Reading a nanobody interface, swap by swap

The starting design is a 125-residue nanobody that sits with its three binding loops, CDR1 to CDR3, against the SH3 domain-binding glutamic acid-rich-like protein from Sauria.

Target: MVIRVYIASSSGSTAIKKQQQDVLGFLEANKIEFEEKDIAANEENRKWMRENVPEESRPTSGNPLPPRIFNDSRYLGDYEAFFEARENNAVYAFLGLTAPPGSKEAEALAKQQA

Starting nanobody: QVQLQESGGGLVQAGGSLRLSCAASGHTNSIQVMGWFRQAPGKEREFVGAIIWLLGITSYADSVKDRFTISRDNAKNTVYLEMNNLKPEDTAVYYCAAARRVRPLDPDADKYDYWGQGTQVTVSS

The two are predicted to dock like this:
């Protein structure tokens, strides 16, 4: 199981750069292991991302834009999905990971299981 | 595009057991949560339980705790609802639902993106 984040290292969009930084920074700050997949300098990464984002998660025209988050080959979502999960204290569940013991996320989930 | 197909409903005597299945097809990689809801005649739709697909973590409504169990088969993209010690008040149409977004197992039906057609469960006294 490997968290993979597709990003564009040389994106011309300030919004995309900030979104990518927000995702990567969160993972690093929480010591969550992940692989960064740059689509700007690597055609295979660009092609893979474009082929593996589900149709319902693609723009009406053009190609899907980074960041895009996967657990192995399973699509988890874009920045909006990540942001919503973070706002709801469900980031670990979003990533398919066990929340740290004693965290607010772990406590909330335990109450719902009880 | 996800399609959900429920099966396994029917008539059962009080105290009996029944297992419902919900098979998902289409773009199933987008599914994060599978849930079960039910609606009895003249009542609002009620949350029964849910499972986080990747983690297998479940939550249940208080009315069905300790009697109902949700499980999943990843290879078949199928979720099950095992209902034990059934009571007449469990009589309802049972709906399978799926969500593309994960939250701490949210009972709110408005958070589910895809719905099955429902299967009738009738518990006789």
């Amino acid at each position: 199981m490997v968290i993979r984040v597709y990003i564009a290292s040389s994106s011309g969009s300030t919004a995309i750069k900030k979104q990518q930084q927000d995702v990567l920074g969160f993972l690093e700050a929480n010591k969550i292991e992940f692989e960064e997949k740059d689509i700007a300098a690597n055609e295979e990464n660009r092609k893979w991302m474009r082929e593996n984002v589900p149709e319902e998660s693609r723009p009406t025209s053009g190609n899907p834009l980074p960041p895009r988050i996967f657990n192995d080959s399973r699509y988890l979502g874009d920045y909006e999905a990540f942001f919503e999960a973070r706002e709801n204290n469900a980031v670990y569940a979003f990533l398919g990971l066990t929340a740290p013991p004693g965290s607010k996320e772990a406590e909330a989930l335990a109450k719902q299981q009880a | 595009q996800v399609q959900l197909q429920e099966s396994g409903g029917g008539l059962v005597q009080a105290g009996g057991s029944l297992r419902l299945s919900c098979a998902a097809s289409g773009h199933t990689n987008s599914i994060q949560v599978m849930g079960w809801f039910r609606q009895a005649p003249g009542k609002e739709r009620e949350f029964v339980g849910a499972i986080i697909w990747l983690l297998g973590i479940t939550s249940y409504a208080d009315s069905v705790k300790d009697r109902f169990t949700i499980s999943r088969d990843n290879a078949k993209n199928t979720v099950y609802l095992e209902m034990n010690n059934l009571k007449p008040e469990d009589t309802a149409v049972y709906y399978c639902a799926a969500a593309r977004r994960v939250r701490p197992l949210d009972p709110d039906a408005d958070k589910y993106d895809y719905w099955g057609q429902g299967t009738q469960v009738t518990v006789s006294s």

Numbering runs sequentially along each chain, not by an antibody scheme. In CDR1, the backbone of I31 hydrogen-bonds to target R74. In CDR2, W53 and L54 lie against R74, L55 covers target A93, G96 and L97, and I57 meets target L109 and Q113. In CDR3, R101 and R103 form salt bridges with target E84, while V102 and P104 rest on the target helix bearing A90, A93 and F94.

Nothing here is measured: the structures are computed, and each mutant's effect is inferred from its predicted interface. Every swap is in the nanobody and is made on the working design, the best so far.

Is the R100W + P104L mutant a better binder than the starting design? Yes, it is predicted to be better, and it becomes the working design. In CDR3, P104 lay against target A90 alone, whereas leucine also reaches A108 and L109 on another helix. Position 100 only grazes the target with either side chain. The wider nonpolar contact at 104 is the likelier cause, though the swaps are not tested apart.

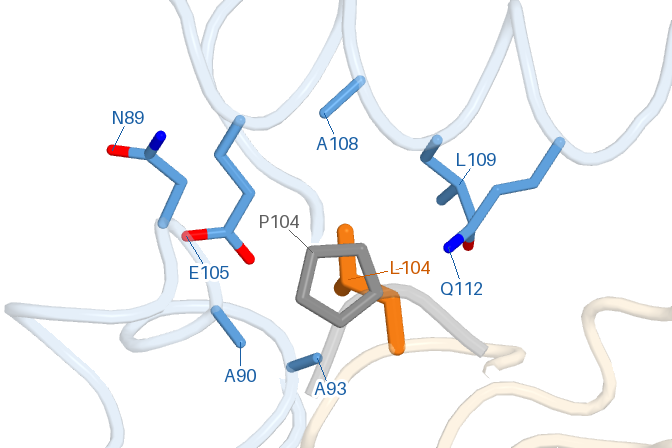
P104L near target A90, A108 and L109, with the old side chain gray, the new one orange and target residues blue. Each close-up shows one of several predicted models, with close polar atoms joined by dashes; some don't hold up in repeat predictions, and the text doesn't count them.

Would moving to T28V + L55K improve our hit? No, it is a large predicted setback, with no reliable placement on the target. T28 in CDR1 only brushed target R74, but L55 covered A93, G96 and L97. Lysine probably fares badly because it brings a charge to that nonpolar patch.

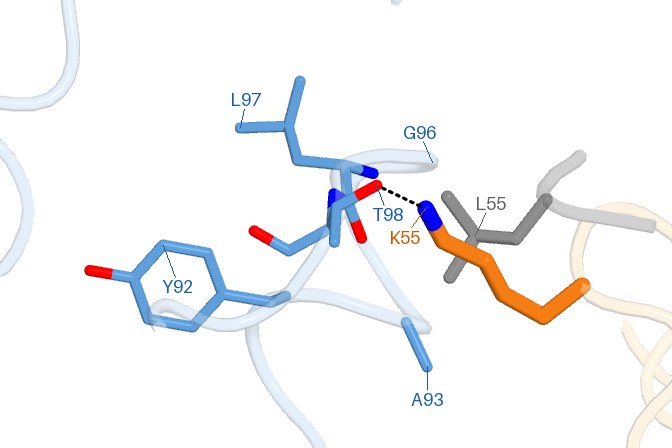
L55K beside target A93, G96 and L97.

True or false: N29W + T58P would favor binding. False; predicted binding is about the same, and the working design stays. In CDR1, tryptophan turns the faint touch of N29 into real packing against target P54 and Y75, but binder R101 leaves target A81. Proline at 58 keeps the backbone hydrogen bond to target Q113, so that bond does not need threonine.

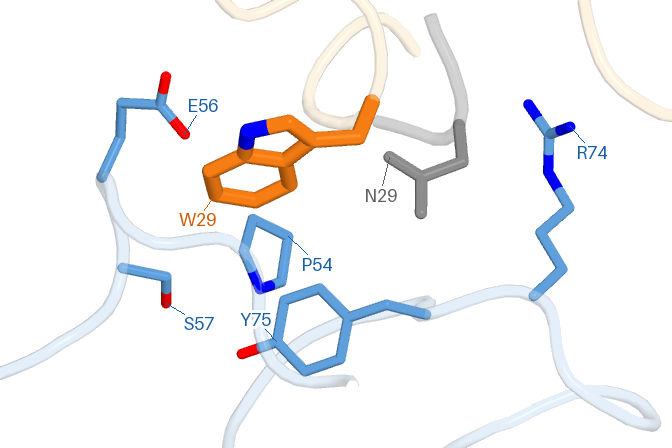
N29W beside target P54, R74 and Y75.

Does N29I + L55R make a better binder? No, it is predicted to be far poorer, and the model cannot settle on a complex. N29 had little contact to lose. Arginine, like lysine, replaces the leucine facing target G96 and L97 with a long, charged chain, which again points to position 55.

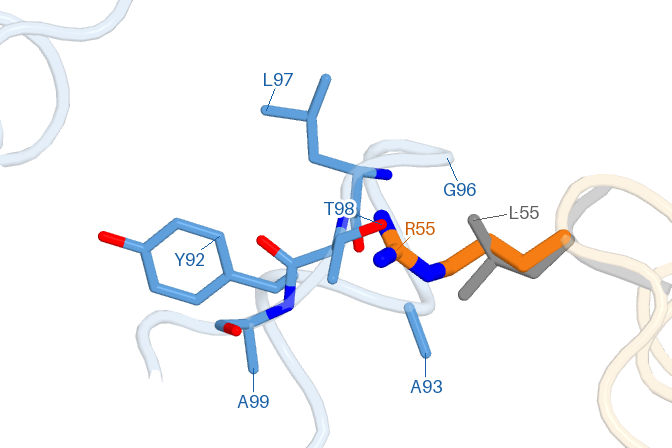
L55R laid onto the earlier design's pose, near target A93, G96 and L97.

Would adopting I31L + L105Q be an improvement? No, it is a major predicted setback that leaves the docking uncertain. I31 and L105 made backbone hydrogen bonds to target R74 and Q112, and L105 also lay against L109. Glutamine may suit that nonpolar neighbor poorly, or the altered branching at 31 may disturb CDR1.

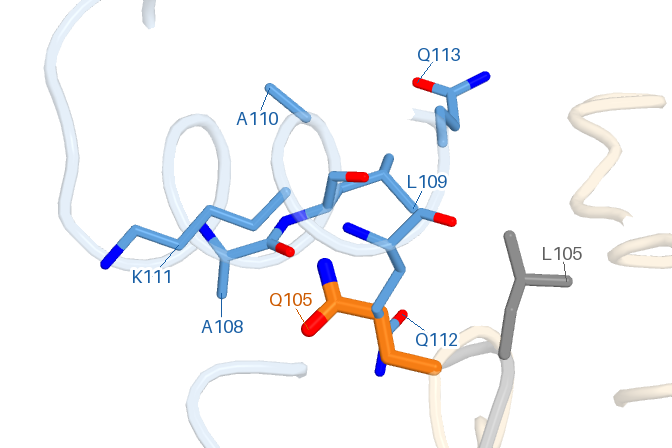
L105Q laid onto the earlier design's pose, near target L109 and Q112.

True or false: T58F + L105V would favor binding. False; it is expected to disfavor binding strongly, and no dependable structure emerges. Valine is nonpolar but may be too short to reach target L109 as L105 did. The bulky ring at 58, whose backbone bonded to target Q113, could also be responsible.

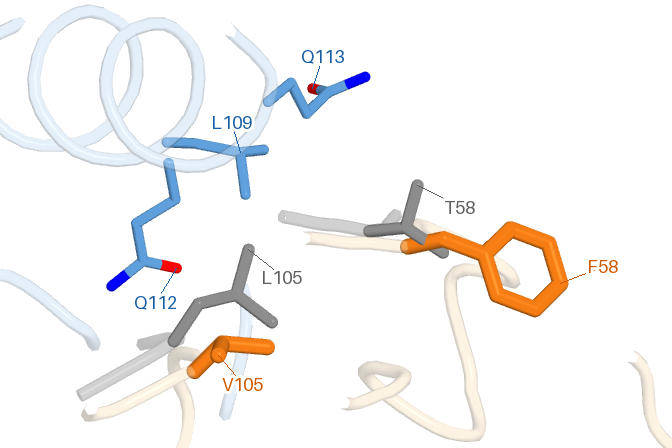
L105V + T58F beside target L109, Q112 and Q113.

Is the N29S + D106L version the better binder? No, it is predicted to be poorer. S29 gains a backbone hydrogen bond to target R74, and position 106 in CDR3 still just skims Q112. However, the backbone bond to Q112 passes from binder L105 to L104, and T58 loses its bond to Q113. Removing the aspartate may reshape the loop.

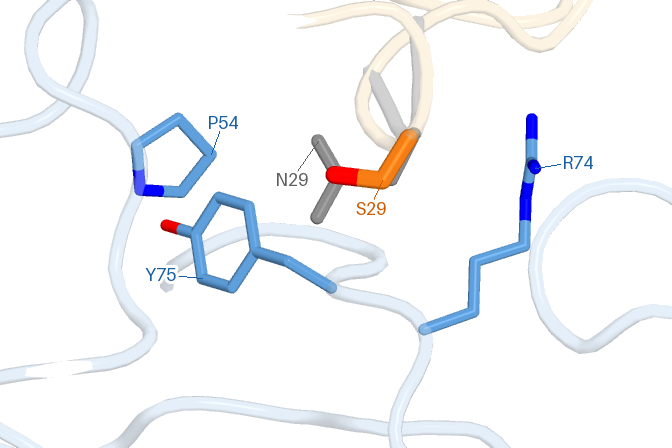
N29S beside target P54, R74 and Y75.

Would N29S + L104A take the design forward? No, it is a severe predicted setback, with no trustworthy binding position. The previous mutant stayed docked with N29S, so suspicion falls on L104A. A methyl group is unlikely to span target A90, A108 and L109 as leucine did.

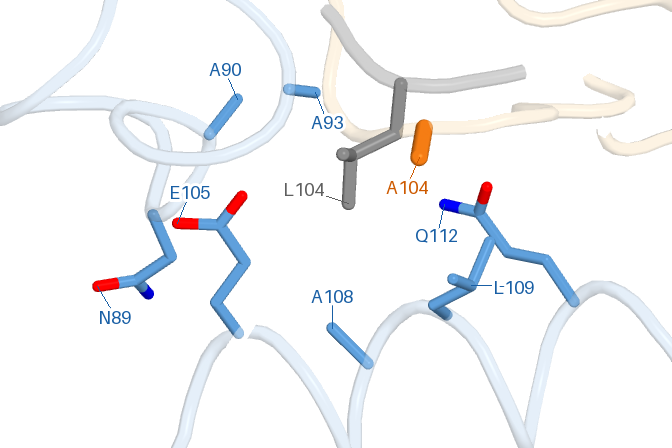
L104A beside target A90, A108 and L109.

True or false: L55F + T58S would favor binding. False; predicted binding falls sharply and the complex is ill defined. The bond from 58 to target Q113 survived even proline, making serine the lesser suspect. Phenylalanine keeps 55 nonpolar, but its rigid ring may not fit against target A93, G96 and L97.

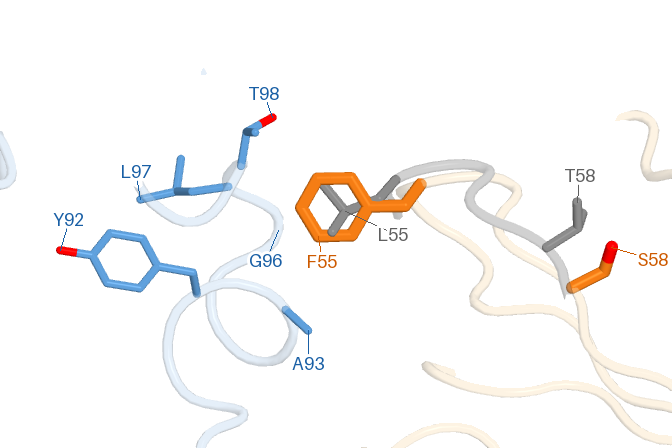
L55F + T58S, with target A93, G96 and L97 drawn.

Does L55I + L104R bind better than the working design? No, it is predicted to bind far worse, without a credible docking. Isoleucine changes the branching against target G96 and L97, while arginine brings a charge among A90, A108 and L109. Either could spoil the nonpolar packing the leucines provided.

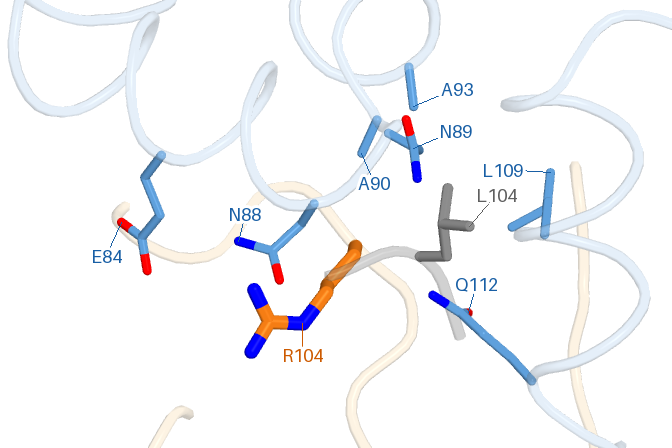
L104R beside target A90, A93 and L109.

Would switching to L54E + D106N improve the hit? No, it is a large predicted setback, and the nanobody's position becomes uncertain. D106 hardly met target Q112, whereas L54 lay against R74 and G96. Glutamate might seem a good partner for arginine, but the leucine's nonpolar packing may matter more.

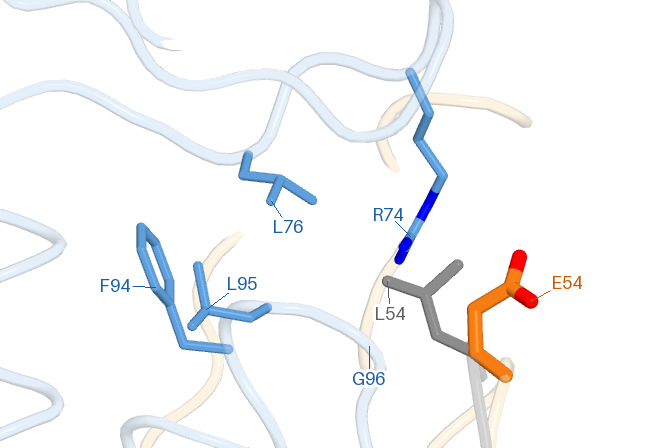
L54E beside target R74, F94 and G96.

True or false: H27N + V102N would favor binding. True, by a wide predicted margin, and both swaps enter the working design. In CDR1, N27 adds target P54 to the E56 contact that histidine made. In CDR3, N102 keeps valine's contacts with A93 and F94 and adds A90. Binder Q32 now meets F94, and the R103 backbone bonds to Q112, although S59 loses its hydrogen bond there. The loops may seat better overall, but neither swap can be credited alone.

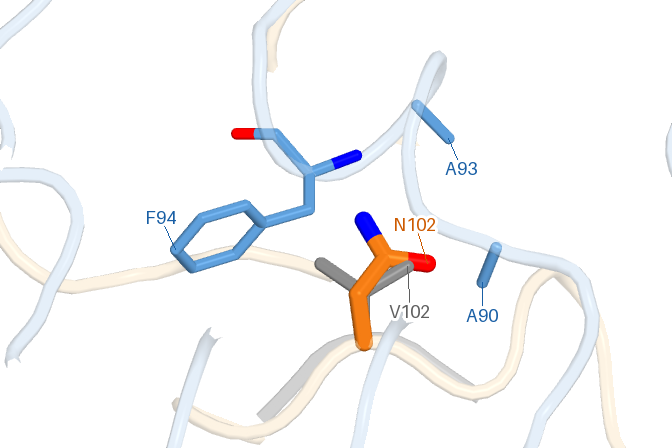
V102N beside target A90, A93 and F94.

Is I57T + L104Y a better binder? No, it is predicted to be much poorer, and no convincing complex forms in the model. Both I57 and L104 lay against target L109. Threonine offers it less nonpolar surface, and tyrosine may be too large for the space bordered by target A90, E105 and A108.

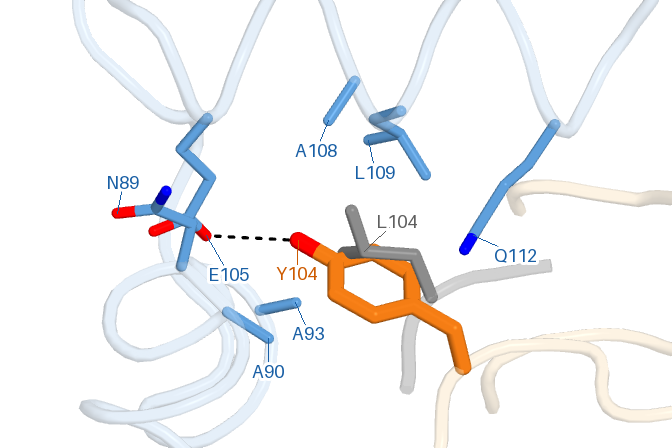
L104Y beside target A90, E105, A108 and L109.

Would N29F + Q32K be a step forward? No, it is a steep predicted setback with no reliable docking. In CDR1, N29 made a backbone bond to target R74, and Q32 rested on F94. An earlier design tolerated tryptophan at 29, so the charge placed beside F94 is the likelier problem.

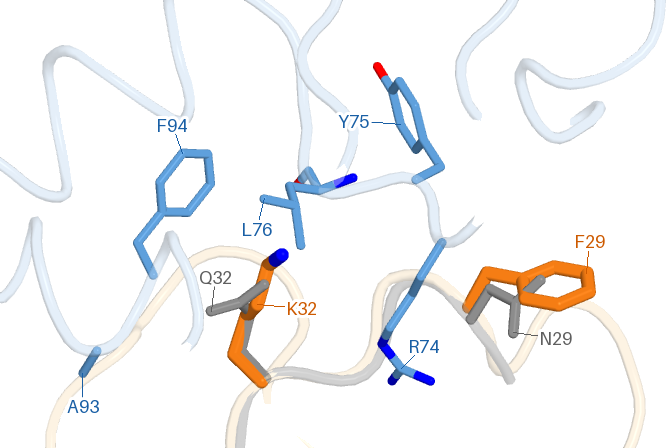
Q32K + N29F laid onto the earlier design's pose, near target R74, Y75 and F94.

True or false: I52E + W100R would favor binding. True, as predicted, and the working design takes both, restoring the original R100. W100 had no lasting contact, and arginine only brushes target E56 and L76. In CDR2, E52 gives up isoleucine's packing on target A93 and just grazes G96. These contacts hardly explain the gain, which may come from CDR1: binder N29 and Q32 now hydrogen-bond to the backbone of target Y75, and S30 meets P54, although Q32 leaves F94 and N27 leaves E56.

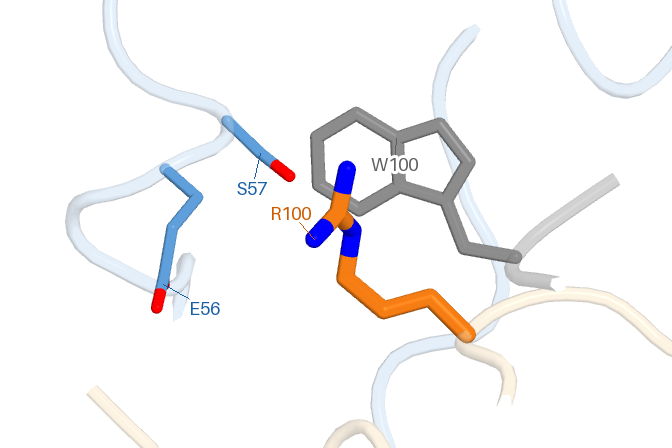
W100R beside target E56 and S57.

Does L55V + I57V give a better binder? No, it is predicted to be poorer. Each CDR2 side chain loses a carbon: V55 keeps target L97 but loses G96, and V57 only skims L109, where isoleucine packed. Binder L104 also leaves target A93. Nonpolar character seems insufficient without the reach.

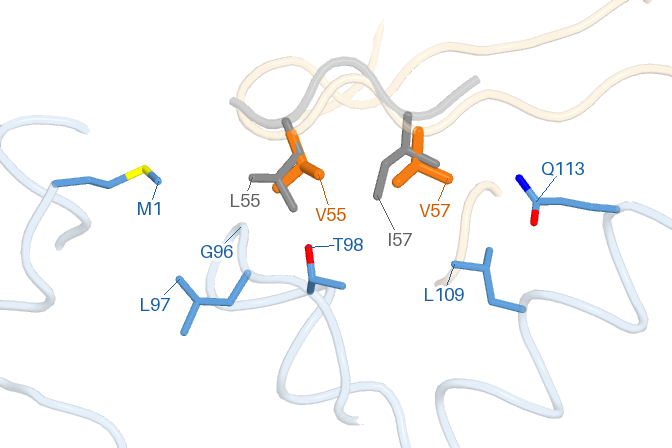
L55V + I57V beside target G96, L97 and L109.

Would taking up Q32R + S59F improve our hit? No, it is a large predicted setback. R32 trades glutamine's bond to the target Y75 backbone for bonds to the A93 and F94 backbone and packing on L76. In CDR2, F59 loses serine's light touch on target Q112 and Q113. The salt bridge from binder R103 to target E84 goes, as does the bond from framework K65 to Q113, so the new contacts seem to come at the expense of established ones.

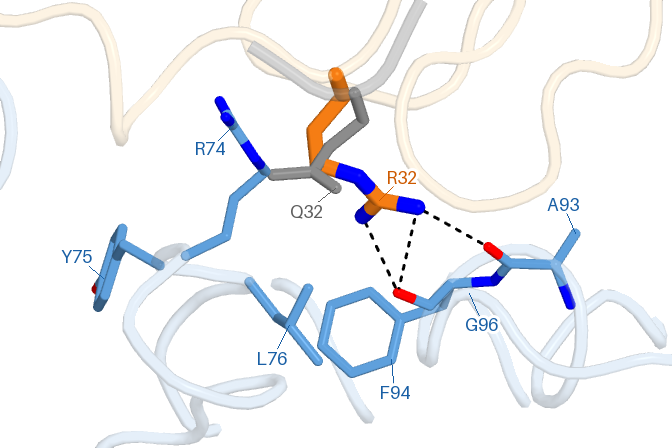
Q32R beside target Y75, L76, A93 and F94.

True or false: R103Y + L104S would favor binding. False; it is predicted to disfavor binding heavily, leaving the docking unresolved. Tyrosine cannot replace the salt bridge to target E84, and small, polar serine is a poor substitute for leucine against A90, A93 and E105. Either loss might be enough.

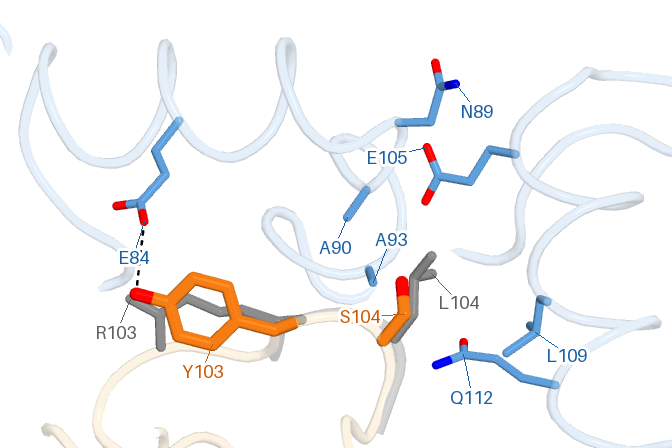
L104S + R103Y beside target E84, A90, A93 and E105.

Is L54V + Y114W better than the working design? No, it is predicted to bind far more poorly. L54 lay against target M1, N71 and R74, while the shorter valine makes only glancing contacts. In CDR3, tryptophan loses tyrosine's hydrogen bond to target E56, probably for lack of the hydroxyl. Binder N29 and S30 also lose their hold on target Y75 and P54.

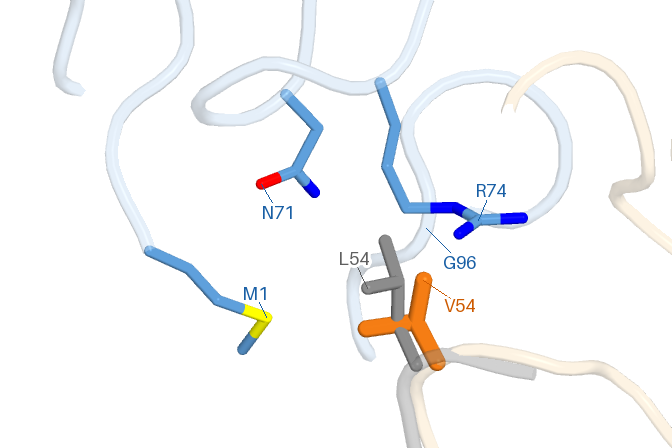
L54V beside target M1, N71 and R74.

The best design overall carries H27N + I52E + V102N + P104L. It has a confidently modelled interface and is predicted to bind far better than the start.

Final nanobody: QVQLQESGGGLVQAGGSLRLSCAASGNTNSIQVMGWFRQAPGKEREFVGAIEWLLGITSYADSVKDRFTISRDNAKNTVYLEMNNLKPEDTAVYYCAAARRNRLLDPDADKYDYWGQGTQVTVSS

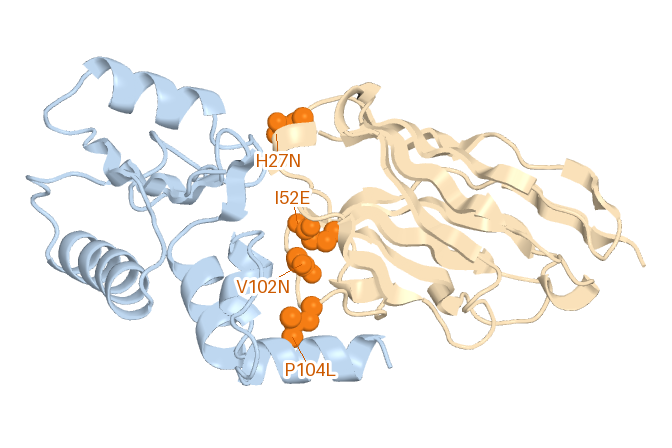
The whole final complex, with the target pale blue, the binder pale orange and side chains that differ from the start as orange spheres.

Because the swaps came in pairs, what this target wants from each position remains an inference. The predictions favor medium-sized aliphatic side chains at the main packing sites: L54 against target M1, N71 and R74, L55 against G96 and L97, I57 against L109, and L104 against the A90 and A93 helix. They also favor keeping L105, whose backbone bonds to target Q112.

Around these, the predictions favor R101 and R103 for target E84, Y114 for E56, and a CDR1 that hydrogen-bonds along the target strand at R74 and Y75, helped by a neutral Q32. Asparagines at 27 and 102 are favored as a pair, as is E52 with R100. Positions 29 and 58 allow some latitude, though tryptophan and proline there brought no predicted gain. The changes to avoid are charged or shorter side chains at 54, 55 and 104, aromatic rings at 55 and 104, a positive charge at 32, and new contacts that cost the salt bridges to target E84.